# Tuning a nanobody against TusB

The starting design is a nanobody (VHH) modelled against the Desulfovibrio tRNA 5-methylaminomethyl-2-thiouridine synthase TusB. Every structure and binding outcome here comes from computation, with nothing measured.

Target sequence: MLFLLHTSRTEGLEELRILGGDEDKAVLLVGDAVYLGLPGQVDVFETLGVDAVFAARDAVSVRGVVPAEAVAVLGYDGMAKLILDDHDQVISL

Starting nanobody: QVQLQESGGGLVQAGGSLRLSCAASGSVSDYDVRGWYRQAPGKQREFVAISHLSYTRYAGSVKGRFTISRDNAKNTVYLQMNSLEPEDTAVYYCNVETRSADYWGQGTQVTVSA

Folding the sequences together gives this model.
């Protein structure tokens, strides 16, 4: 299950746990959400049972964000594969 | 720069197994995303498997039959393909997504005969 996050707001992130249940979860951070990938912020996803965190390369570059080392940074083609090919369910929050 | 070299393709009968390898050279991190894709003649390239750290995902058509794994010491990713079917016939490409760019191998042919 893939969750698309568009903002840096942490309100409502508990819905990841509810919607994802016991399934493996991944997050793709786009736009302002890439700030949640920073070392001090990214730990919230582990507590929500998220198995992988991805971030949009363009969004990271434009904002000057250096995400935590474990956050995978993807170009446009890599994001397209996650959204269209890599997951059966995509949920935007 | 990253260079990718696939190997292990070939001809196999239906029900057989193959193991593909993709050796990476250059600046590759354990945190870079590894993937396998395939393209059959006259079709679009399709996703097969992805690996990021301990996170793995498979296309529905290969789930339970194919396994992605990796040896970080050798900068090599593998695709173990079991219970092969004629529909698995394709050129298989490995892919690495780094922080700066995406890299693709030249592909290895897998042919599954009935």
């Amino acid at each position: 299950m893939l969750f698309l996050l568009h903002t840096s707001r942490t309100e409502g992130l508990e819905e990841l746990r509810i919607l994802g249940g016991d399934e493996d979860k991944a997050v793709l951070l786009v736009g302002d959400a890439v700030y949640l990938g920073l070392p001090g912020q990214v730990d919230v996803f582990e507590t929500l049972g998220v198995d992988a965190v991805f971030a949009a390369r363009d969004a990271v570059s434009v904002r000057g964000v250096v995400p935590a080392e474990a956050v995978a940074v993807l170009g446009y083609d890599g994001m397209a594969k996650l959204i269209l090919d890599d997951h059966d369910q995509v949920i935007s929050l | 720069q990253v260079q990718l070299q696939e190997s292990g393709g070939g001809l196999v009968q239906a029900g057989g197994s193959l193991r593909l390898s993709c050796a990476a050279s250059g600046s590759v991190s354990d945190y870079d995303v590894r993937g396998w894709y395939r393209q059959a003649p006259g079709k679009q390239r399709e996703f097969v498997a992805i690996s990021h750290l301990s996170y793995t995902r498979y296309a529905g058509s290969v789930k339970g039959r194919f396994t992605i794994s990796r040896d970080n010491a050798k900068n090599t990713v593998y695709l173990q393909m079991n219970s092969l079917e004629p529909e698995d016939t394709a050129v298989y490409y490995c892919n690495v997504e780094t922080r700066s760019a995406d890299y693709w191998g030249q592909g290895t042919q897998v042919t599954v005969s009935a």

Residues are numbered sequentially along each chain, not by an antibody scheme. The nanobody's CDR1 lies against the target's E69–A70 loop, CDR2 covers strand residues around A52 and reaches H87, and CDR3 meets R57, V73 and L74. Its framework rests on the target helix bearing K81, D85 and D86. Both chains have an R57.

All mutations are in the nanobody. Each mutant is compared with its parent, the best design so far.

## 1. Y55R and E97L

Y55 in CDR2 lies against the target's A26, D51, A52 and F54 and hydrogen-bonds to H87, while E97 in CDR3 touches target L74. What do Y55R and E97L do?

Prediction: The mutant ranks far worse and has no reliable pose. A flexible, charged arginine may be a poor substitute for the broad ring, though E97L could contribute.

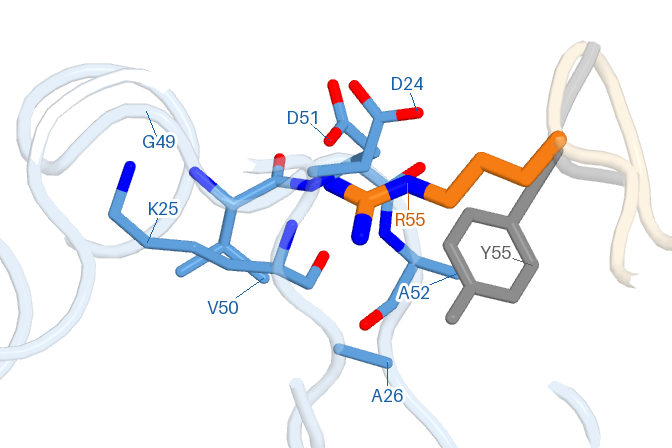
Y55R laid onto the parent's pose near target A26, D51 and A52, with the old side chain gray, the new one orange and target residues blue. Dashes in these pictures mark polar contacts in a single prediction; the description keeps to bonds found in a majority of the models.

## 2. Y31L and N95S

Y31 in CDR1 rests on target E69 and A70, and N95 in CDR3 has no steady contact. How does Y31L with N95S fare?

Prediction: Predicted affinity decreases. L31 keeps E69 but loses A70, and S95 makes no lasting contact. Elsewhere, the nanobody gains contacts with target L74, K81 and L82, while its F47 leaves D85 and its Y55 leaves D51. Leucine may cover the loop less well than tyrosine.

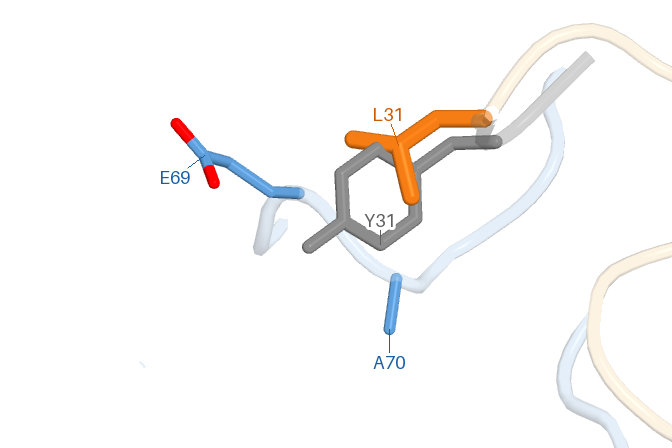
Y31L beside target E69 and A70.

## 3. V33F and I50Q

V33 in CDR1 grazes target F54, A72 and L74, and I50 in CDR2 grazes target L82 and D86. What follows from V33F and I50Q?

Prediction: The pair is predicted to impair binding severely, leaving no dependable pose. Phenylalanine may crowd the site, or polar glutamine may sit badly beside target L82.

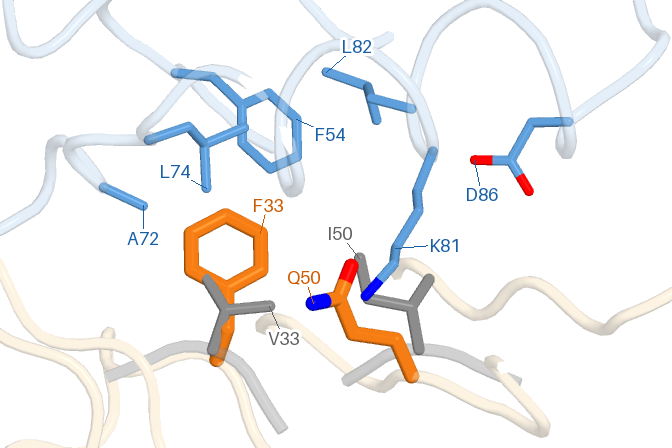
V33F and I50Q among target F54, A72, L74, L82 and D86.

## 4. Y31N and A101H

Y31 covers target E69 and A70, while A101 in CDR3 only brushes target R57. How do Y31N and A101H compare with the parent?

Prediction: This mutant ranks worse. N31 touches target E69 and hydrogen-bonds to its backbone, and H101 remains marginal. Like leucine, asparagine loses target A70, suggesting that the ring's coverage matters.

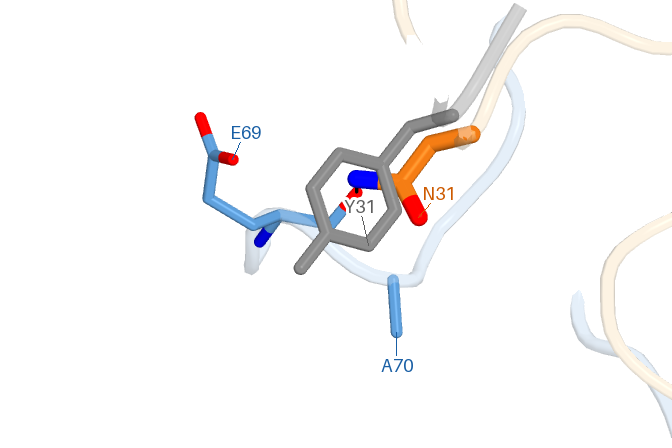
Y31N next to target E69 and A70.

## 5. Y55L and R99W

Y55 spans target A26, A52 and H87. R99 in CDR3 touches target V73, hydrogen-bonds to the backbone of P67, A68 and V71, and bonds through its own backbone to target R57. What happens with Y55L and R99W?

Prediction: Predicted affinity decreases sharply, and the pose becomes uncertain. Leucine lacks tyrosine's hydroxyl and tryptophan cannot reproduce arginine's spread of hydrogen bonds, so either could be responsible.

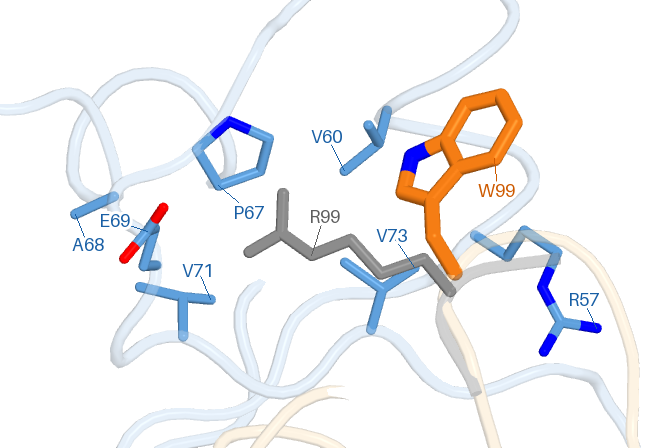
R99W near target R57, P67, A68, V71 and V73.

## 6. R57V and T98Y

The nanobody's R57, in CDR2, leans on target H87, and the backbone of T98 in CDR3 hydrogen-bonds to target R57. What is the effect of R57V and T98Y?

Prediction: They are predicted to impair binding. V57 touches target D86, and Y98 merely skims E69. Although the nanobody's S100 now meets target R57, its R99 loses hydrogen bonds to R57, A68 and V71, so the bulky tyrosine may be disturbing CDR3.

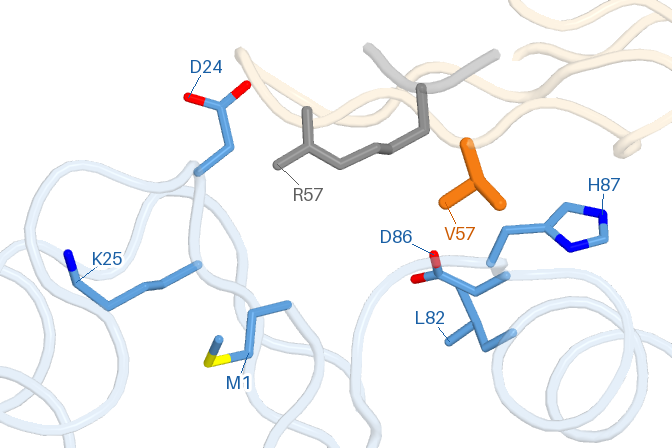
R57V near target L82, D86 and H87.

## 7. E97M and S100E

In CDR3, E97 touches target L74 and S100 lightly meets target R57. Do E97M and S100E change anything?

Prediction: The mutant ranks about the same, and the parent stays. M97 keeps the L74 contact, which either side chain's carbon stem could supply. E100 forms no salt bridge with target R57 despite its opposite charge.

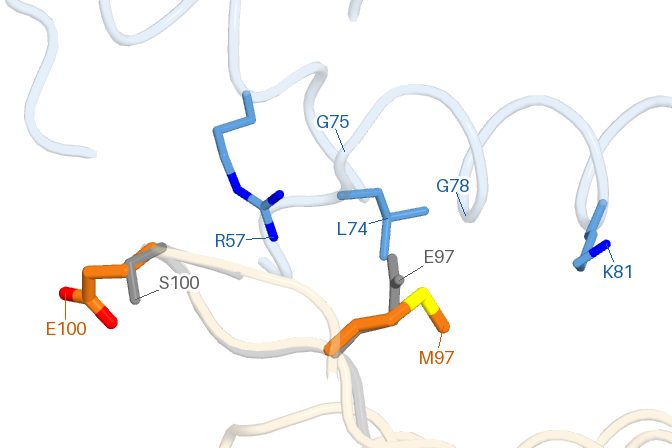
E97M and S100E near target R57, L74 and K81.

## 8. H52Q and Y55K

H52 in CDR2 sits against target F54 and A72 and hydrogen-bonds to the A70 backbone, while Y55 bonds to target H87. How does H52Q with Y55K rank?

Prediction: It ranks far worse, with no trustworthy pose. Both rings give way to flexible chains, which probably fit the target's strands less snugly.

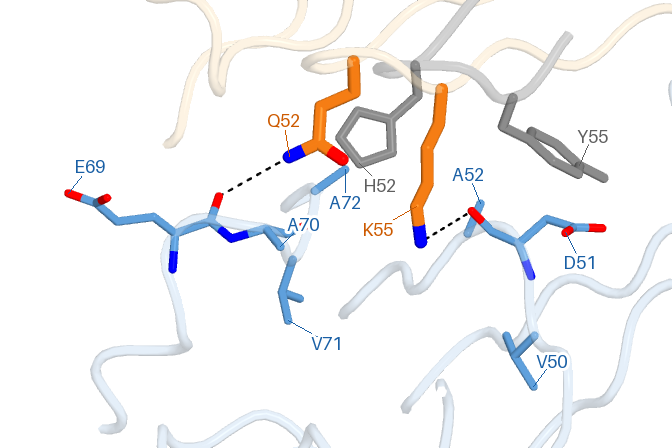
Y55K and H52Q near target D51, A52, A70 and A72.

## 9. H52F and R57Y

H52 contacts target F54, A72 and the A70 backbone, and the nanobody's R57 contacts target H87. What do H52F and R57Y bring?

Prediction: Predicted affinity decreases. F52 lies along target A70, V71 and A72, and Y57 touches D86 and H87. Phenylalanine loses F54 and cannot make histidine's hydrogen bond, which may explain the drop.

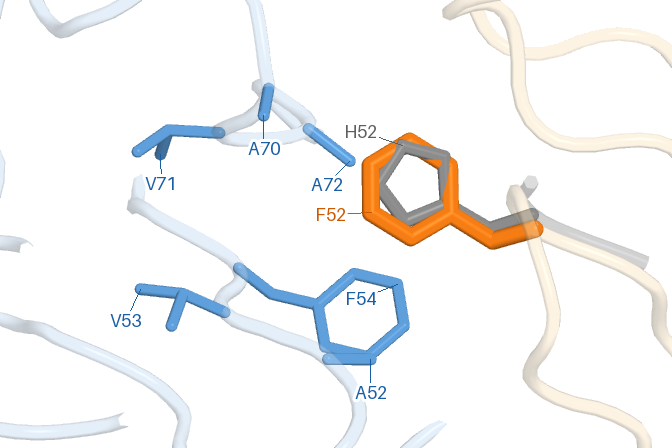
H52F beside target F54, A70, V71 and A72.

## 10. V33L and D102N

V33 scarcely reaches target F54, A72 and L74, while D102 in CDR3 forms a salt bridge with target R57. What comes of V33L and D102N?

Prediction: The pair is predicted to improve binding, and this mutant becomes the parent. L33 settles against target F54 and L74, whereas N102 only grazes R57 and D77. Leucine's extra reach into a hydrophobic patch plausibly outweighs the lost salt bridge.

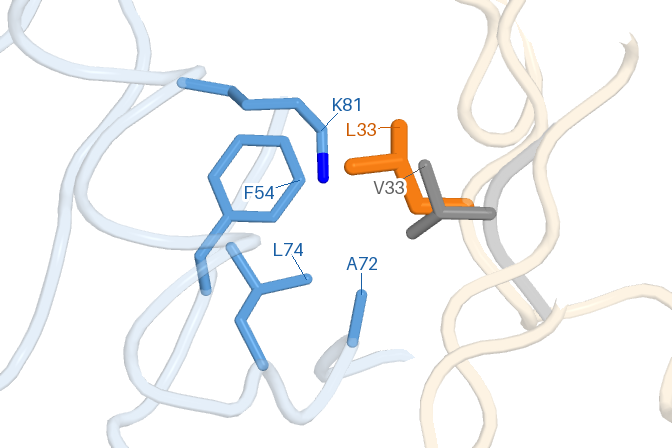
V33L facing target F54, A72 and L74.

## 11. R57S and A101G

The nanobody's R57 now hydrogen-bonds to the target's D86 backbone and touches H87, and A101 brushes target R57. How do R57S and A101G fare?

Prediction: The mutant ranks far worse. The nanobody's S57 and Y55 hydrogen-bond to target D86, but its F47 and I50 lose contact with that residue, and G101 stays peripheral. Serine may be too short to preserve the arrangement, or glycine may loosen CDR3.

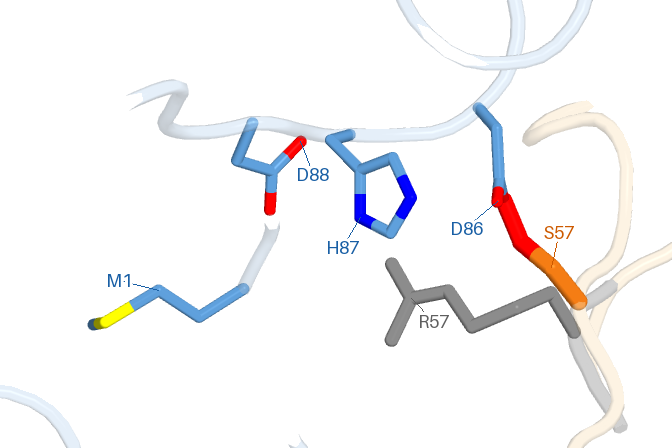
R57S near target D86 and H87.

## 12. R57N and N102S

The nanobody's R57 engages target H87 and the D86 backbone, while N102 skims target R57 and D77. What do R57N and N102S do?

Prediction: Predicted affinity increases, and both mutations carry forward. N57 keeps the backbone bond, and S102 grazes target D77. The nanobody's framework Y37 gains hydrogen bonds to target K81 and D86, and its E97 moves from target R57 and L74 to K81, while L33 loses L74. A closer fit against the helix may explain the gain.

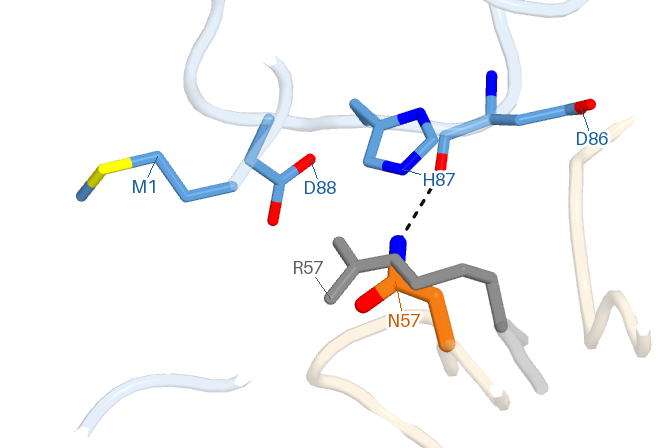
R57N beside target D86 and H87.

## 13. Y55S and S102R

Y55 now lies against target D24, A26, D51 and A52 and bonds to H87, while S102 hardly touches target D77. What follows from Y55S and S102R?

Prediction: They are predicted to impair binding greatly, and no convincing pose emerges. Serine probably leaves the ring's space empty, although arginine near target R57 could also be unfavorable.

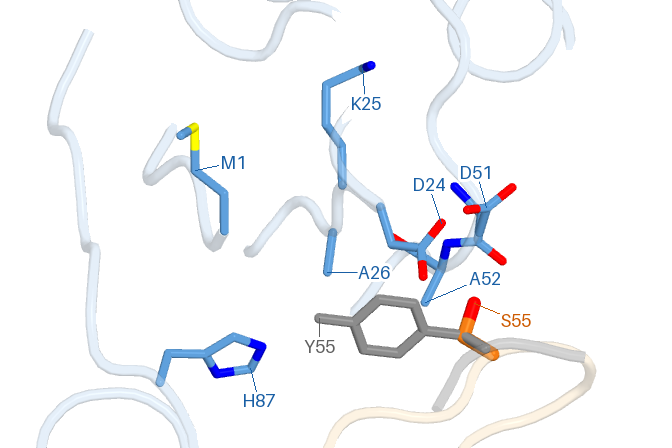
Y55S laid onto the parent's pose near target D24, A26, D51, A52 and H87.

## 14. L33V and N57S

L33 rests on target F54, and N57 bonds to the target's D86 backbone. How does L33V with N57S compare?

Prediction: Predicted affinity decreases steeply and the pose shifts. V33 touches target L74 instead, and S57 has no steady partner. The nanobody's E97 regains a salt bridge to target R57, but its Y37 loses the bonds to K81 and D86. The shorter side chains may no longer hold the framework in position.

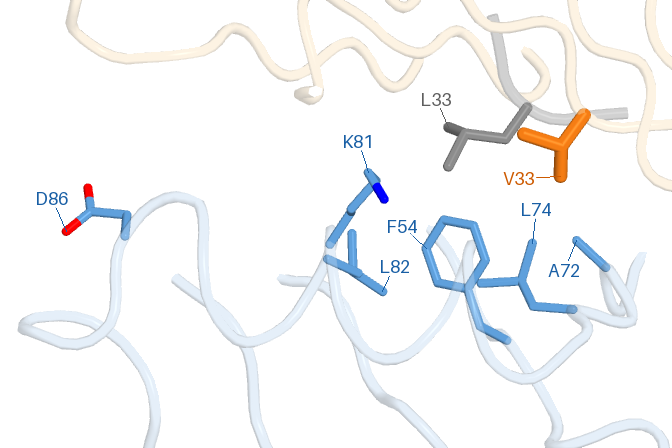
L33V near target F54, A72 and L74.

## 15. S54T and A101I

S54 in CDR2 just reaches target D51, and A101 now has no steady contact. What is the effect of S54T and A101I?

Prediction: The mutant ranks better and becomes the parent. T54 still only grazes target D51, and I101 has no lasting partner, though the nanobody's Y37 now also presses against target D86. These contacts do little to explain the gain.

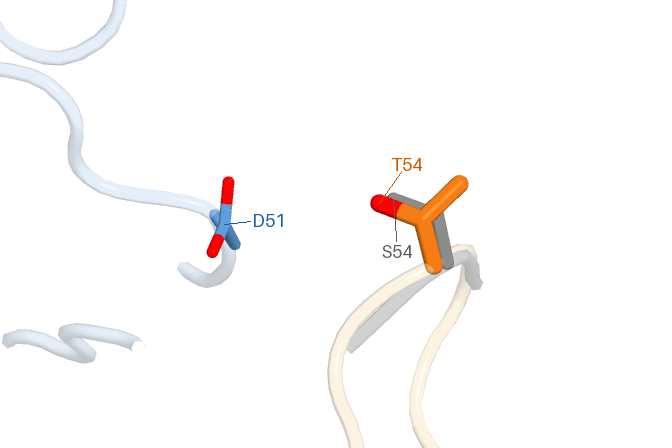
S54T beside target D51.

## 16. N57S and R99V

N57 bonds to the target's D86 backbone. R99 touches target V73 and uses its own backbone to bond to target R57 and the V73 backbone. What happens with N57S and R99V?

Prediction: This mutant ranks far worse, and the pose moves. S57 only brushes target D86 and H87, and V99 keeps the R57 bond but loses V73. The nanobody's Y37 again loses its bonds to target K81 and D86. That also happens in mutant 14, pointing tentatively to the shared N57S.

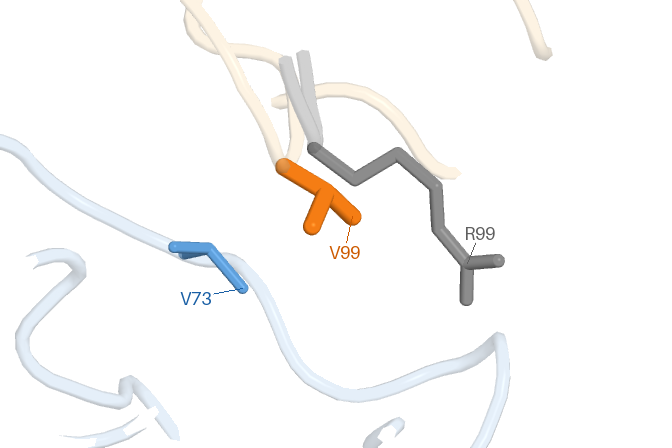
R99V near target V73, with the parent laid onto the mutant's pose.

## The final design

Mutant 15 is the best overall. It carries V33L, S54T, R57N, A101I and D102S, ranks far better than the start, and has a confidently predicted interface.

Final nanobody: QVQLQESGGGLVQAGGSLRLSCAASGSVSDYDLRGWYRQAPGKQREFVAISHLTYTNYAGSVKGRFTISRDNAKNTVYLQMNSLEPEDTAVYYCNVETRSISYWGQGTQVTVSA

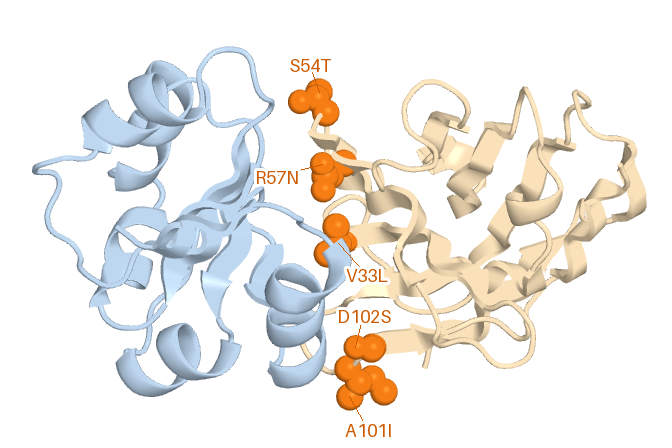
The final complex, with the target pale blue, the nanobody pale orange and side chains that differ from the start as orange spheres.

## What this target wants

Because the mutations come in pairs, each single-position preference is an inference. The predictions favor tyrosine at nanobody position 55, filling the site between target A26, A52 and H87. They also favor tyrosine at 31 over the E69–A70 loop, histidine at 52 for a ring that can hydrogen-bond to the A70 backbone, and leucine at 33 against F54 and L74. Arginine is favored at 99, beside target V73 and R57.

Along the target's helix, the predictions favor asparagine at 57, bonding to the D86 backbone. In the final model, the nanobody's Y37 bonds to K81 and D86, its N95, E97 and W104 gather around K81, and its F47 and I50 rest on D86. Positions 54, 101 and 102 make little direct contact, and the starting salt bridge from 102 appears dispensable.

The predictions argue most consistently against replacing Y55 or R99 and against serine at 57. With less evidence, they also disfavor bulky aromatics at 33 or 98 and glutamine at 50.